Student: The target is an XRE family transcriptional regulator, possibly just one domain of it: MEVKVRLVKLNKTQKWLIEEVKKLLPETYLDTSNLYKIMTGEIKSNKIEAAINEVLDINYTQNSENVNS

The starting design is a nanobody, numbered sequentially along its chain: QVQLQESGGGLVQPGGSLRLSCAASGRTSSRYTSGWFRQAPGKGREFVASIASPDDIEDYTDSVKGRFTISRDNAKNTMYLQMNNLKPEDTATYYCARYDSSRPSRDEEEYDHWGQGTQVTVSS

The predicted pose of the binder on its target:
């Protein structure tokens, strides 16, 4: 759920997210199907979830209007 | 060519915990799924949990989510199932299984290699 909201706020797609995660995890077999299952909680991967958060955190901090800067 | 051996079963009171181990021997692909299935007397064998390499994708049947945790230790070539808050309905023979794919599956027909089973009994 949070991933969907963060993608909308970044104006990015799930396909984009998969490609960015593959840059961090070149051996990954992440695809649209298992990304959907991770996002709904049907399956879990600490490794994939950490990579997703790293991708999204990097992009949230770029050109951010966050007052804490 | 992979051989699997379960251990760690036993008798435990409701609310108790057990940790099952599945030791693998033989050469394996870096791309594999390992899982736990269980069979209660008079019932079919059912999926419990799986973990798929290399992404460590964990999958759990609904009745064990939040209570059971699957993990692996690559150095020991061993998979574990930590079972907490055990209930009488968890009583079964637990089998570990494996197949050479990074794509997880709950379908027992996908699994090529099976252990012999370890008994878990949850009773007062």
């Amino acid at each position: 759920m949070e991933v969907k909201v963060r993608l909308v706020k970044l104006n990015k797609t799930q396909k984009w997210l998969i490609e960015e995660v593959k840059k961090l995890l070149p051996e990954t077999y992440l695809d649209t199907s298992n990304l959907y299952k991770i996002m709904t909680g049907e399956i879990k991967s600490n490794k994939i979830e950490a990579a997703i958060n790293e991708v999204l955190d990097i992009n949230y901090t770029q050109n951010s209007e966050n007052v804490n800067s | 060519q992979v051989q699997l051996q379960e251990s760690g079963g036993g008798l435990v009171q409701p609310g108790g915990s057990l940790r099952l181990s599945c030791a693998a021997s033989g050469r394996t692909s870096s791309r594999y799924t390992s899982g736990w299935f269980r069979q209660a007397p008079g019932k079919g064998r059912e999926f419990v949990a799986s973990i798929a390499s290399p992404d460590d994708i964990e999958d759990y049947t609904d009745s064990v989510k939040g209570r059971f945790t699957i993990s692996r230790d690559n150095a020991k070539n061993t998979m574990y199932l930590q079972m907490n808050n055990l209930k009488p309905e968890d009583t079964a023979t637990y089998y570990c299984a494996r197949y050479d794919s990074s794509r997880p599956s709950r379908d027992e027909e996908e699994y090529d290699h099976w252990g012999q089973g370890t008994q878990v009994t949850v009773s007062s």

How does it sit?

Tutor: Mostly on target loops, through CDR2. The binder's Asp55 hydrogen-bonds to the target's Thr28 and Tyr29 backbone, while its own backbone bonds to Ser45. Binder residues Pro54, Arg31 and Ser102 gather around Tyr29, Ile57 and Asp59 touch the target's Ile43, and Glu58 pairs with the Lys44 backbone. All structures and outcomes here are computed, not measured.

Student: What happens with asparagine in place of both Pro54 and Asp59?

Tutor: Predicted affinity falls. In the parent, Pro54 rests against the target's Glu27 and Tyr29 and makes a backbone hydrogen bond to Lys47. Losing its ring may loosen CDR2, and position 59 also loses its charge, but the mutant's placement is too uncertain to tell.

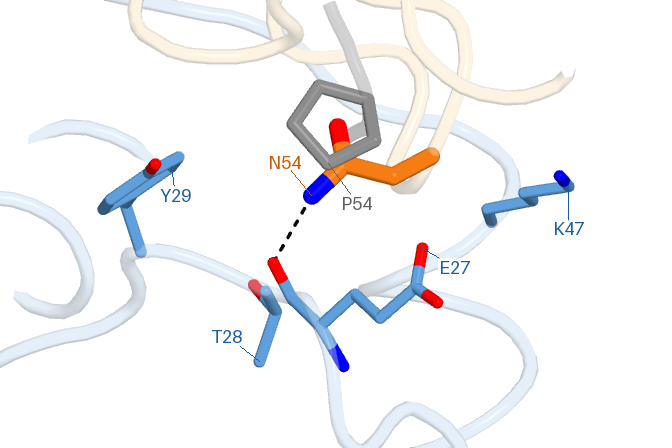
Asparagine replacing Pro54 near the target's Glu27, Tyr29 and Lys47, with the old side chain gray, the new one orange and target residues blue. In every panel, a dashed line is a polar contact in that particular model; only those that persist from model to model count as bonds in the text.

Student: And glutamine in place of Arg31, with glutamate in place of Pro54?

Tutor: This is a much poorer predicted binder, with no reliable pose. Arg31 in CDR1 hydrogen-bonds to the target's Tyr29 in the parent. Glutamate at 54 could repel the target's Glu27, though either change might be responsible.

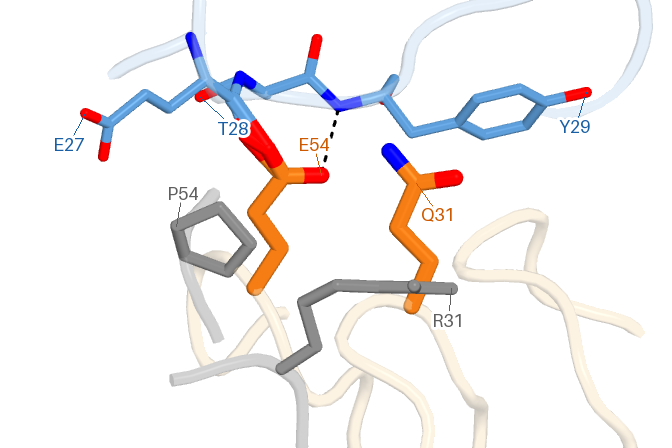
Glutamate at 54 and glutamine at 31, with the target's Glu27, Thr28 and Tyr29.

Student: Aspartate in place of Glu58, and asparagine in place of Asp59?

Tutor: The pair is computed to be strongly unfavorable. Both are conservative changes along the target's Ile43 and Lys44. Perhaps they disturb the backbone pairing there, but no dependable structure shows it.

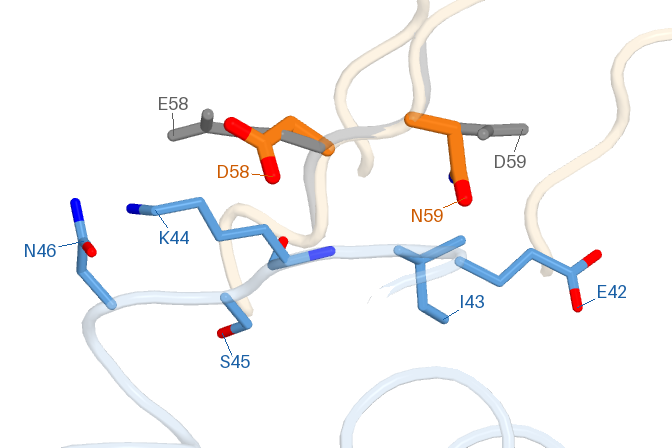
Aspartate at 58 and asparagine at 59, overlaid on the parent's pose beside the target's Ile43 and Lys44.

Student: What about phenylalanine in place of Asp55 and isoleucine in place of Ser102?

Tutor: It is predicted to bind far worse, and its position is unresolved. Phenylalanine cannot make Asp55's side-chain hydrogen bonds to the target's Thr28 and Tyr29. Isoleucine also adds bulk where CDR3 meets Tyr29.

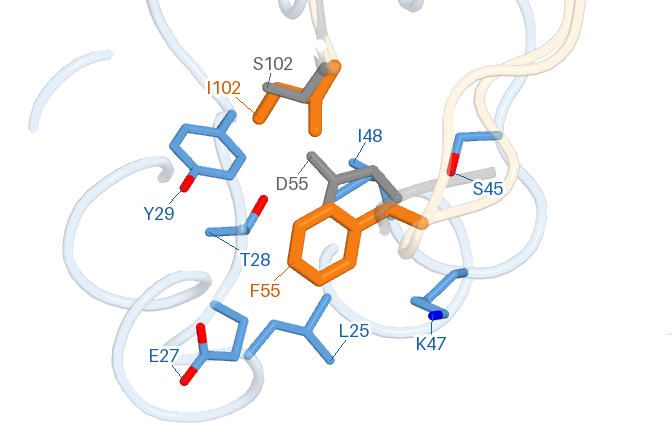
Phenylalanine at 55 and isoleucine at 102, overlaid on the parent's pose near the target's Thr28, Tyr29 and Ile48.

Student: Glutamine in place of Asp55, with valine in place of Ser102?

Tutor: Predicted affinity drops. Glutamine can hydrogen-bond, but it is longer and neutral, so it may fit the target's Thr28 loop poorly. Valine removes serine's hydroxyl. Without a trustworthy pose, their effects stay unclear.

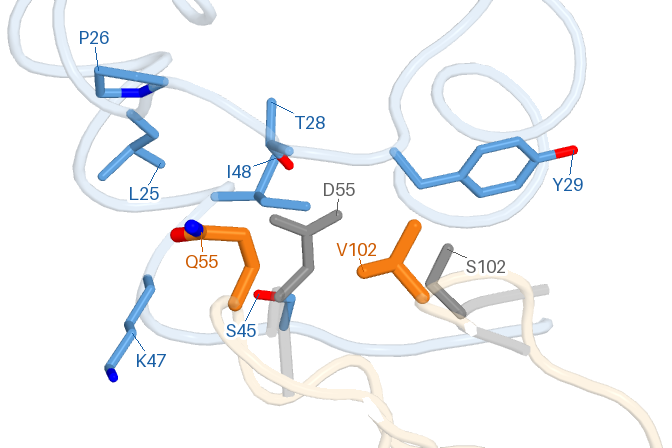
Glutamine at 55 and valine at 102, with the target's Thr28, Tyr29 and Lys47.

Student: Leucine in place of Asp55 and tyrosine in place of Arg106?

Tutor: That is computed to be very unfavorable, with no clear docking. Arg106 in CDR3 has no steady target contact in the parent, so suspicion falls on leucine, which resembles aspartate in shape but lacks its hydrogen-bonding oxygens.

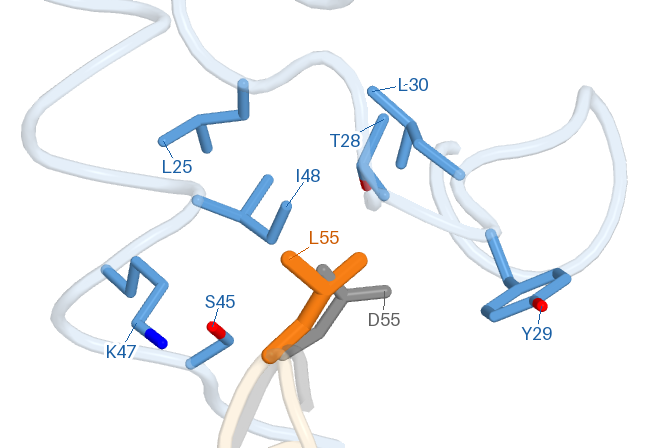
Leucine at 55, overlaid on the parent's pose among the target's Thr28, Tyr29 and Ile48.

Student: Suppose we combine asparagine in place of Pro54 with isoleucine in place of Ser102?

Tutor: The mutant is a poorer predicted binder. Both original residues lie against the target's Tyr29, so the fit around that ring may suffer, although the new arrangement is uncertain.

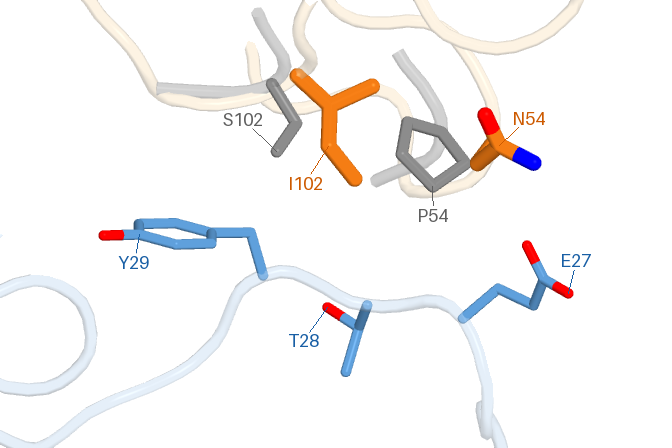
Asparagine at 54 and isoleucine at 102, near the target's Glu27 and Tyr29.

Student: Threonine in place of Asp55, and glutamate in place of Asp59?

Tutor: Predicted affinity falls sharply, and no convincing pose emerges. Threonine's hydroxyl may be unable to replace a carboxylate beside the target's Thr28. Glutamate keeps the charge near Ile43 but lengthens the side chain.

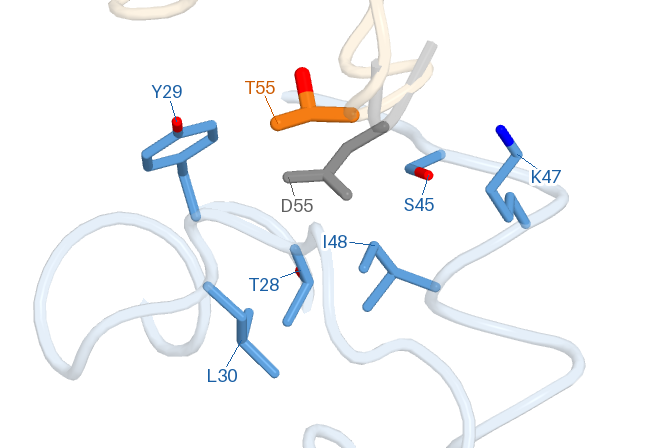
Threonine at 55, overlaid on the parent's pose near the target's Thr28, Tyr29 and Ser45.

Student: Valine in place of Ile57, with asparagine in place of Glu58?

Tutor: It is predicted to bind worse. Valine offers less nonpolar surface to the target's Ile43, and asparagine removes a negative charge near Lys44. Either could matter, since the mutant cannot be placed reliably.

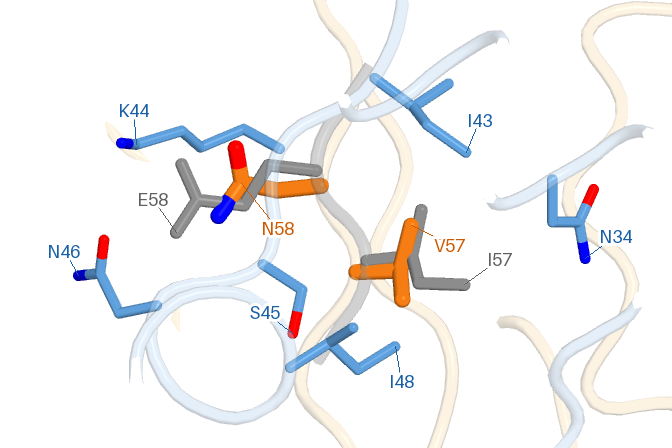
Valine at 57 and asparagine at 58, with the target's Ile43, Lys44 and Ile48.

Student: Phenylalanine in place of Ile57, with leucine in place of Glu110?

Tutor: This is a far better predicted binder and becomes the parent. Ile57 touched only the target's Ile43, whereas phenylalanine also reaches Ser45 and the helical residues Asn34, Ile38 and Ile48. Filling that partly hydrophobic pocket probably explains the gain, since position 110 makes no lasting contact before or after, but neither change is tested alone. The gain comes despite the binder's framework Arg72 now lying near the like-charged target Lys47.

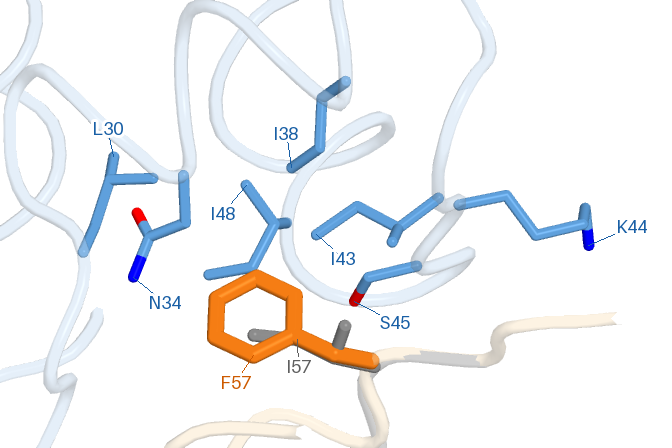
Phenylalanine replacing Ile57 among the target's Asn34, Ile38, Ile43 and Ile48.

Student: Lysine in place of both Glu58 and Ser102?

Tutor: Predicted affinity falls steeply, leaving the pose undetermined. In this parent, Glu58 also packs against the target's Lys44 and forms a salt bridge with it. Lysine could turn that attraction into repulsion, while the other lysine may crowd Tyr29.

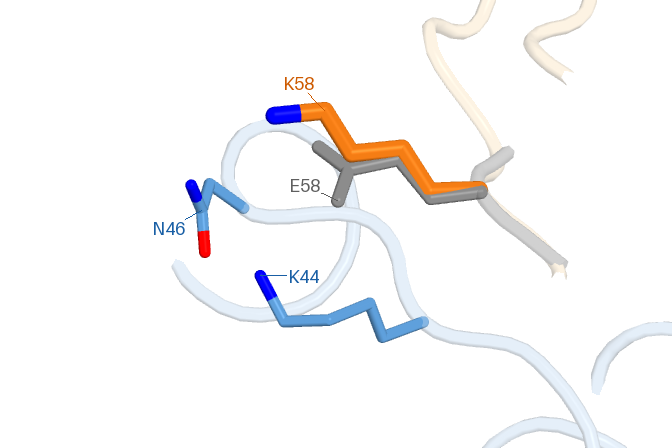
Lysine at 58, overlaid on the parent's pose beside the target's Lys44 and Asn46.

Student: Tyrosine in place of Phe57 and methionine in place of Glu58?

Tutor: The mutant is predicted to bind much worse. Tyrosine keeps the pocket contacts and adds a hydrogen bond to the target's Tyr29 backbone. Methionine retains the backbone bond to Lys44 but loses the salt bridge and packing. The binder's Arg31 and Pro54 also leave Tyr29, with Arg31 bonding to the target's Glu27 backbone and the binder's Arg103 moving against Tyr29. The losses apparently outweigh the new contacts.

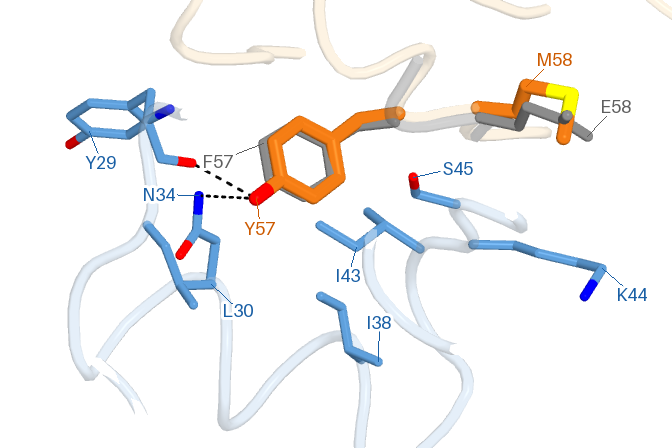
Tyrosine at 57 and methionine at 58, with the target's Tyr29, Ile43 and Lys44.

Student: Asparagine in place of Glu58, with glutamine in place of Ser102?

Tutor: These are computed to be highly unfavorable. Neutral asparagine cannot form the salt bridge to the target's Lys44, and glutamine is larger than serine beside Tyr29, but the structure is too doubtful to confirm either cause.

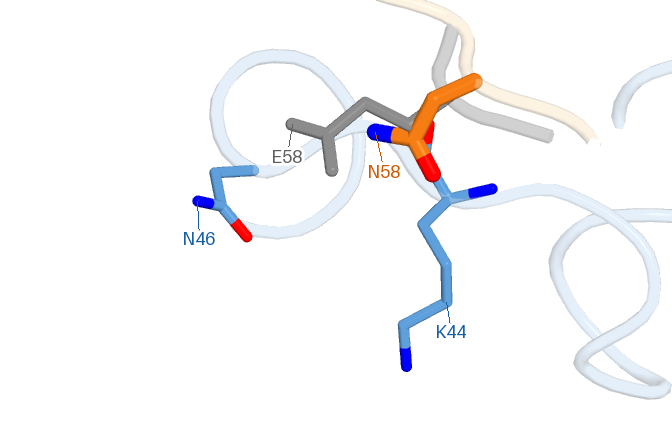
Asparagine replacing Glu58 near the target's Lys44 and Asn46.

Student: Threonine in place of Arg31 and leucine in place of Pro104?

Tutor: Predicted affinity rises, so both changes carry forward into the new parent. Threonine gives up arginine's hydrogen bond to the target's Tyr29 but still leans on it. Leucine in CDR3 reaches the target's Ile43, where proline had no steady contact. That hydrophobic pairing may help, though the credit cannot be divided.

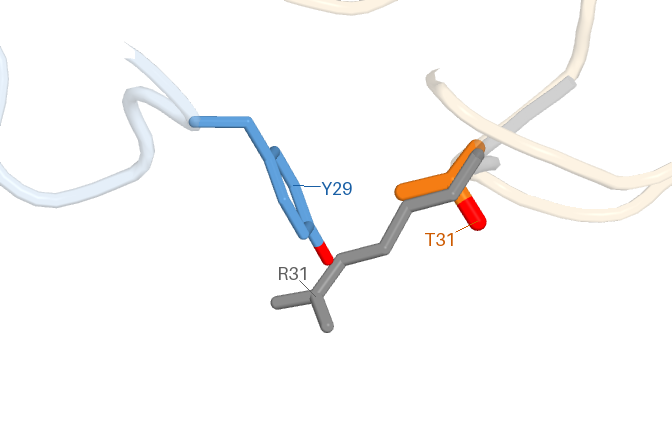
Threonine replacing Arg31 beside the target's Tyr29.

Student: Proline in place of Thr31, with tyrosine in place of Glu109?

Tutor: Predicted affinity is about the same, and the parent stays. Proline packs against the target's Tyr29 as threonine does, suggesting that a hydrogen bond is optional here. Neither residue at 109 steadily touches the target.

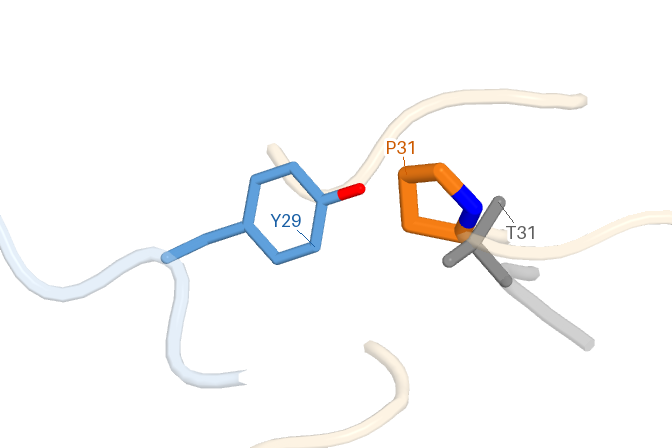
Proline replacing Thr31 next to the target's Tyr29.

Student: Glutamate in place of Asp55 and threonine in place of Ser102?

Tutor: It is a much poorer predicted binder, lacking a credible pose. Each change adds just one carbon. Glutamate keeps the charge, so the target's Thr28 loop may require aspartate's exact reach, or threonine may fit badly against Tyr29.

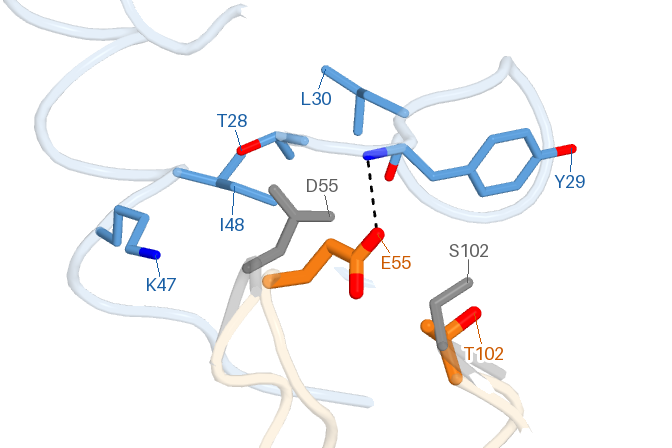
Glutamate at 55 and threonine at 102, with the target's Thr28, Tyr29 and Lys47.

Student: Tryptophan in place of Asp56, and phenylalanine in place of Asp59?

Tutor: Predicted affinity falls a long way, and the docking is unclear. Asp56 only grazes the target's Lys44, Ser45 and Lys47, while Asp59 meets Ile43. Two bulky rings replacing acids may suit this lysine-bearing surface poorly.

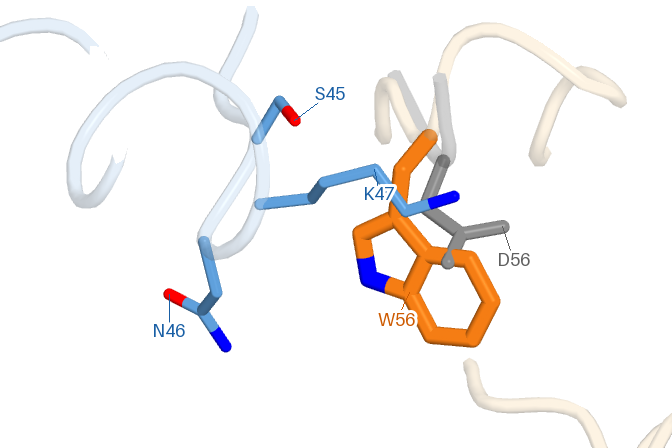
Tryptophan at 56, overlaid on the parent's pose near the target's Ser45, Asn46 and Lys47.

Student: Glutamine in place of both Asp56 and Glu58?

Tutor: This is predicted to bind far worse, again without a settled pose. In this parent, Glu58's only steady contact is its backbone bond to the target's Lys44, so direct contacts explain little. Losing negative charge near Lys44 and Lys47 is a plausible cause.

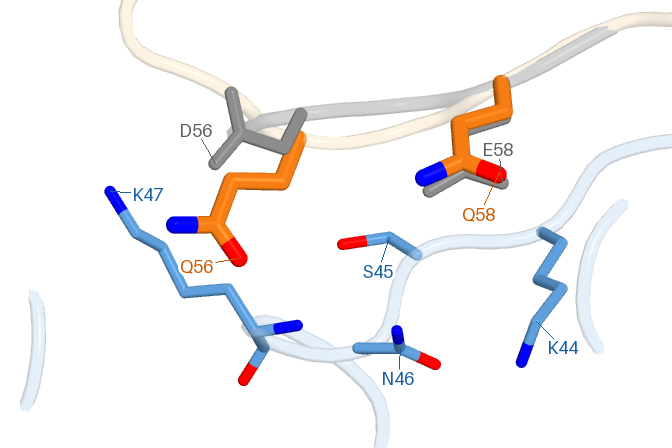
Glutamine at 56 and 58, overlaid on the parent's pose beside the target's Lys44 and Lys47.

Student: Which design comes out best?

Tutor: The one carrying Thr31, Phe57, Leu104 and Leu110. It is a far better predicted binder than the start, with a moderately confident interface. Its sequence is: QVQLQESGGGLVQPGGSLRLSCAASGRTSSTYTSGWFRQAPGKGREFVASIASPDDFEDYTDSVKGRFTISRDNAKNTMYLQMNNLKPEDTATYYCARYDSSRLSRDEELYDHWGQGTQVTVSS

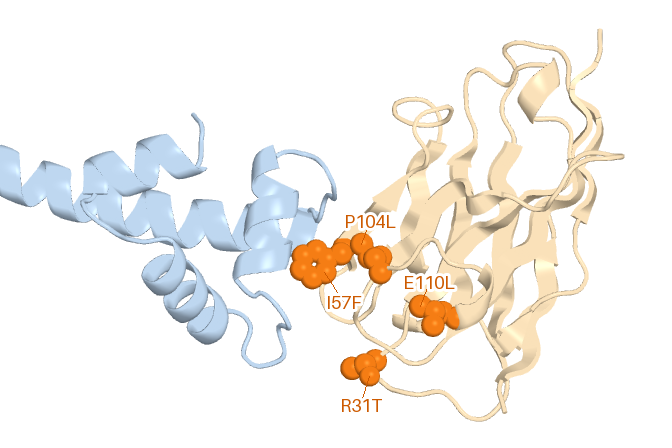
The final complex, with the target pale blue, the binder pale orange and side chains differing from the start as orange spheres.

Student: So what does this target want from a binder?

Tutor: The predictions favor phenylalanine at binder position 57, nestled among the target's Leu30, Asn34, Ile38, Ile43, Ser45 and Ile48, with leucine at 104 also covering Ile43. They favor Asp55 for hydrogen bonds to the Thr28 loop, and Pro54, Ser102 and threonine or proline at 31 around Tyr29. The acids at 56, 58 and 59 appear worth keeping along the target's lysine-bearing stretch, where the backbones pair. They argue against replacing Asp55 or Pro54, enlarging Ser102, or removing CDR2's negative charge, though every mutant has paired changes, so each single-position preference remains an inference.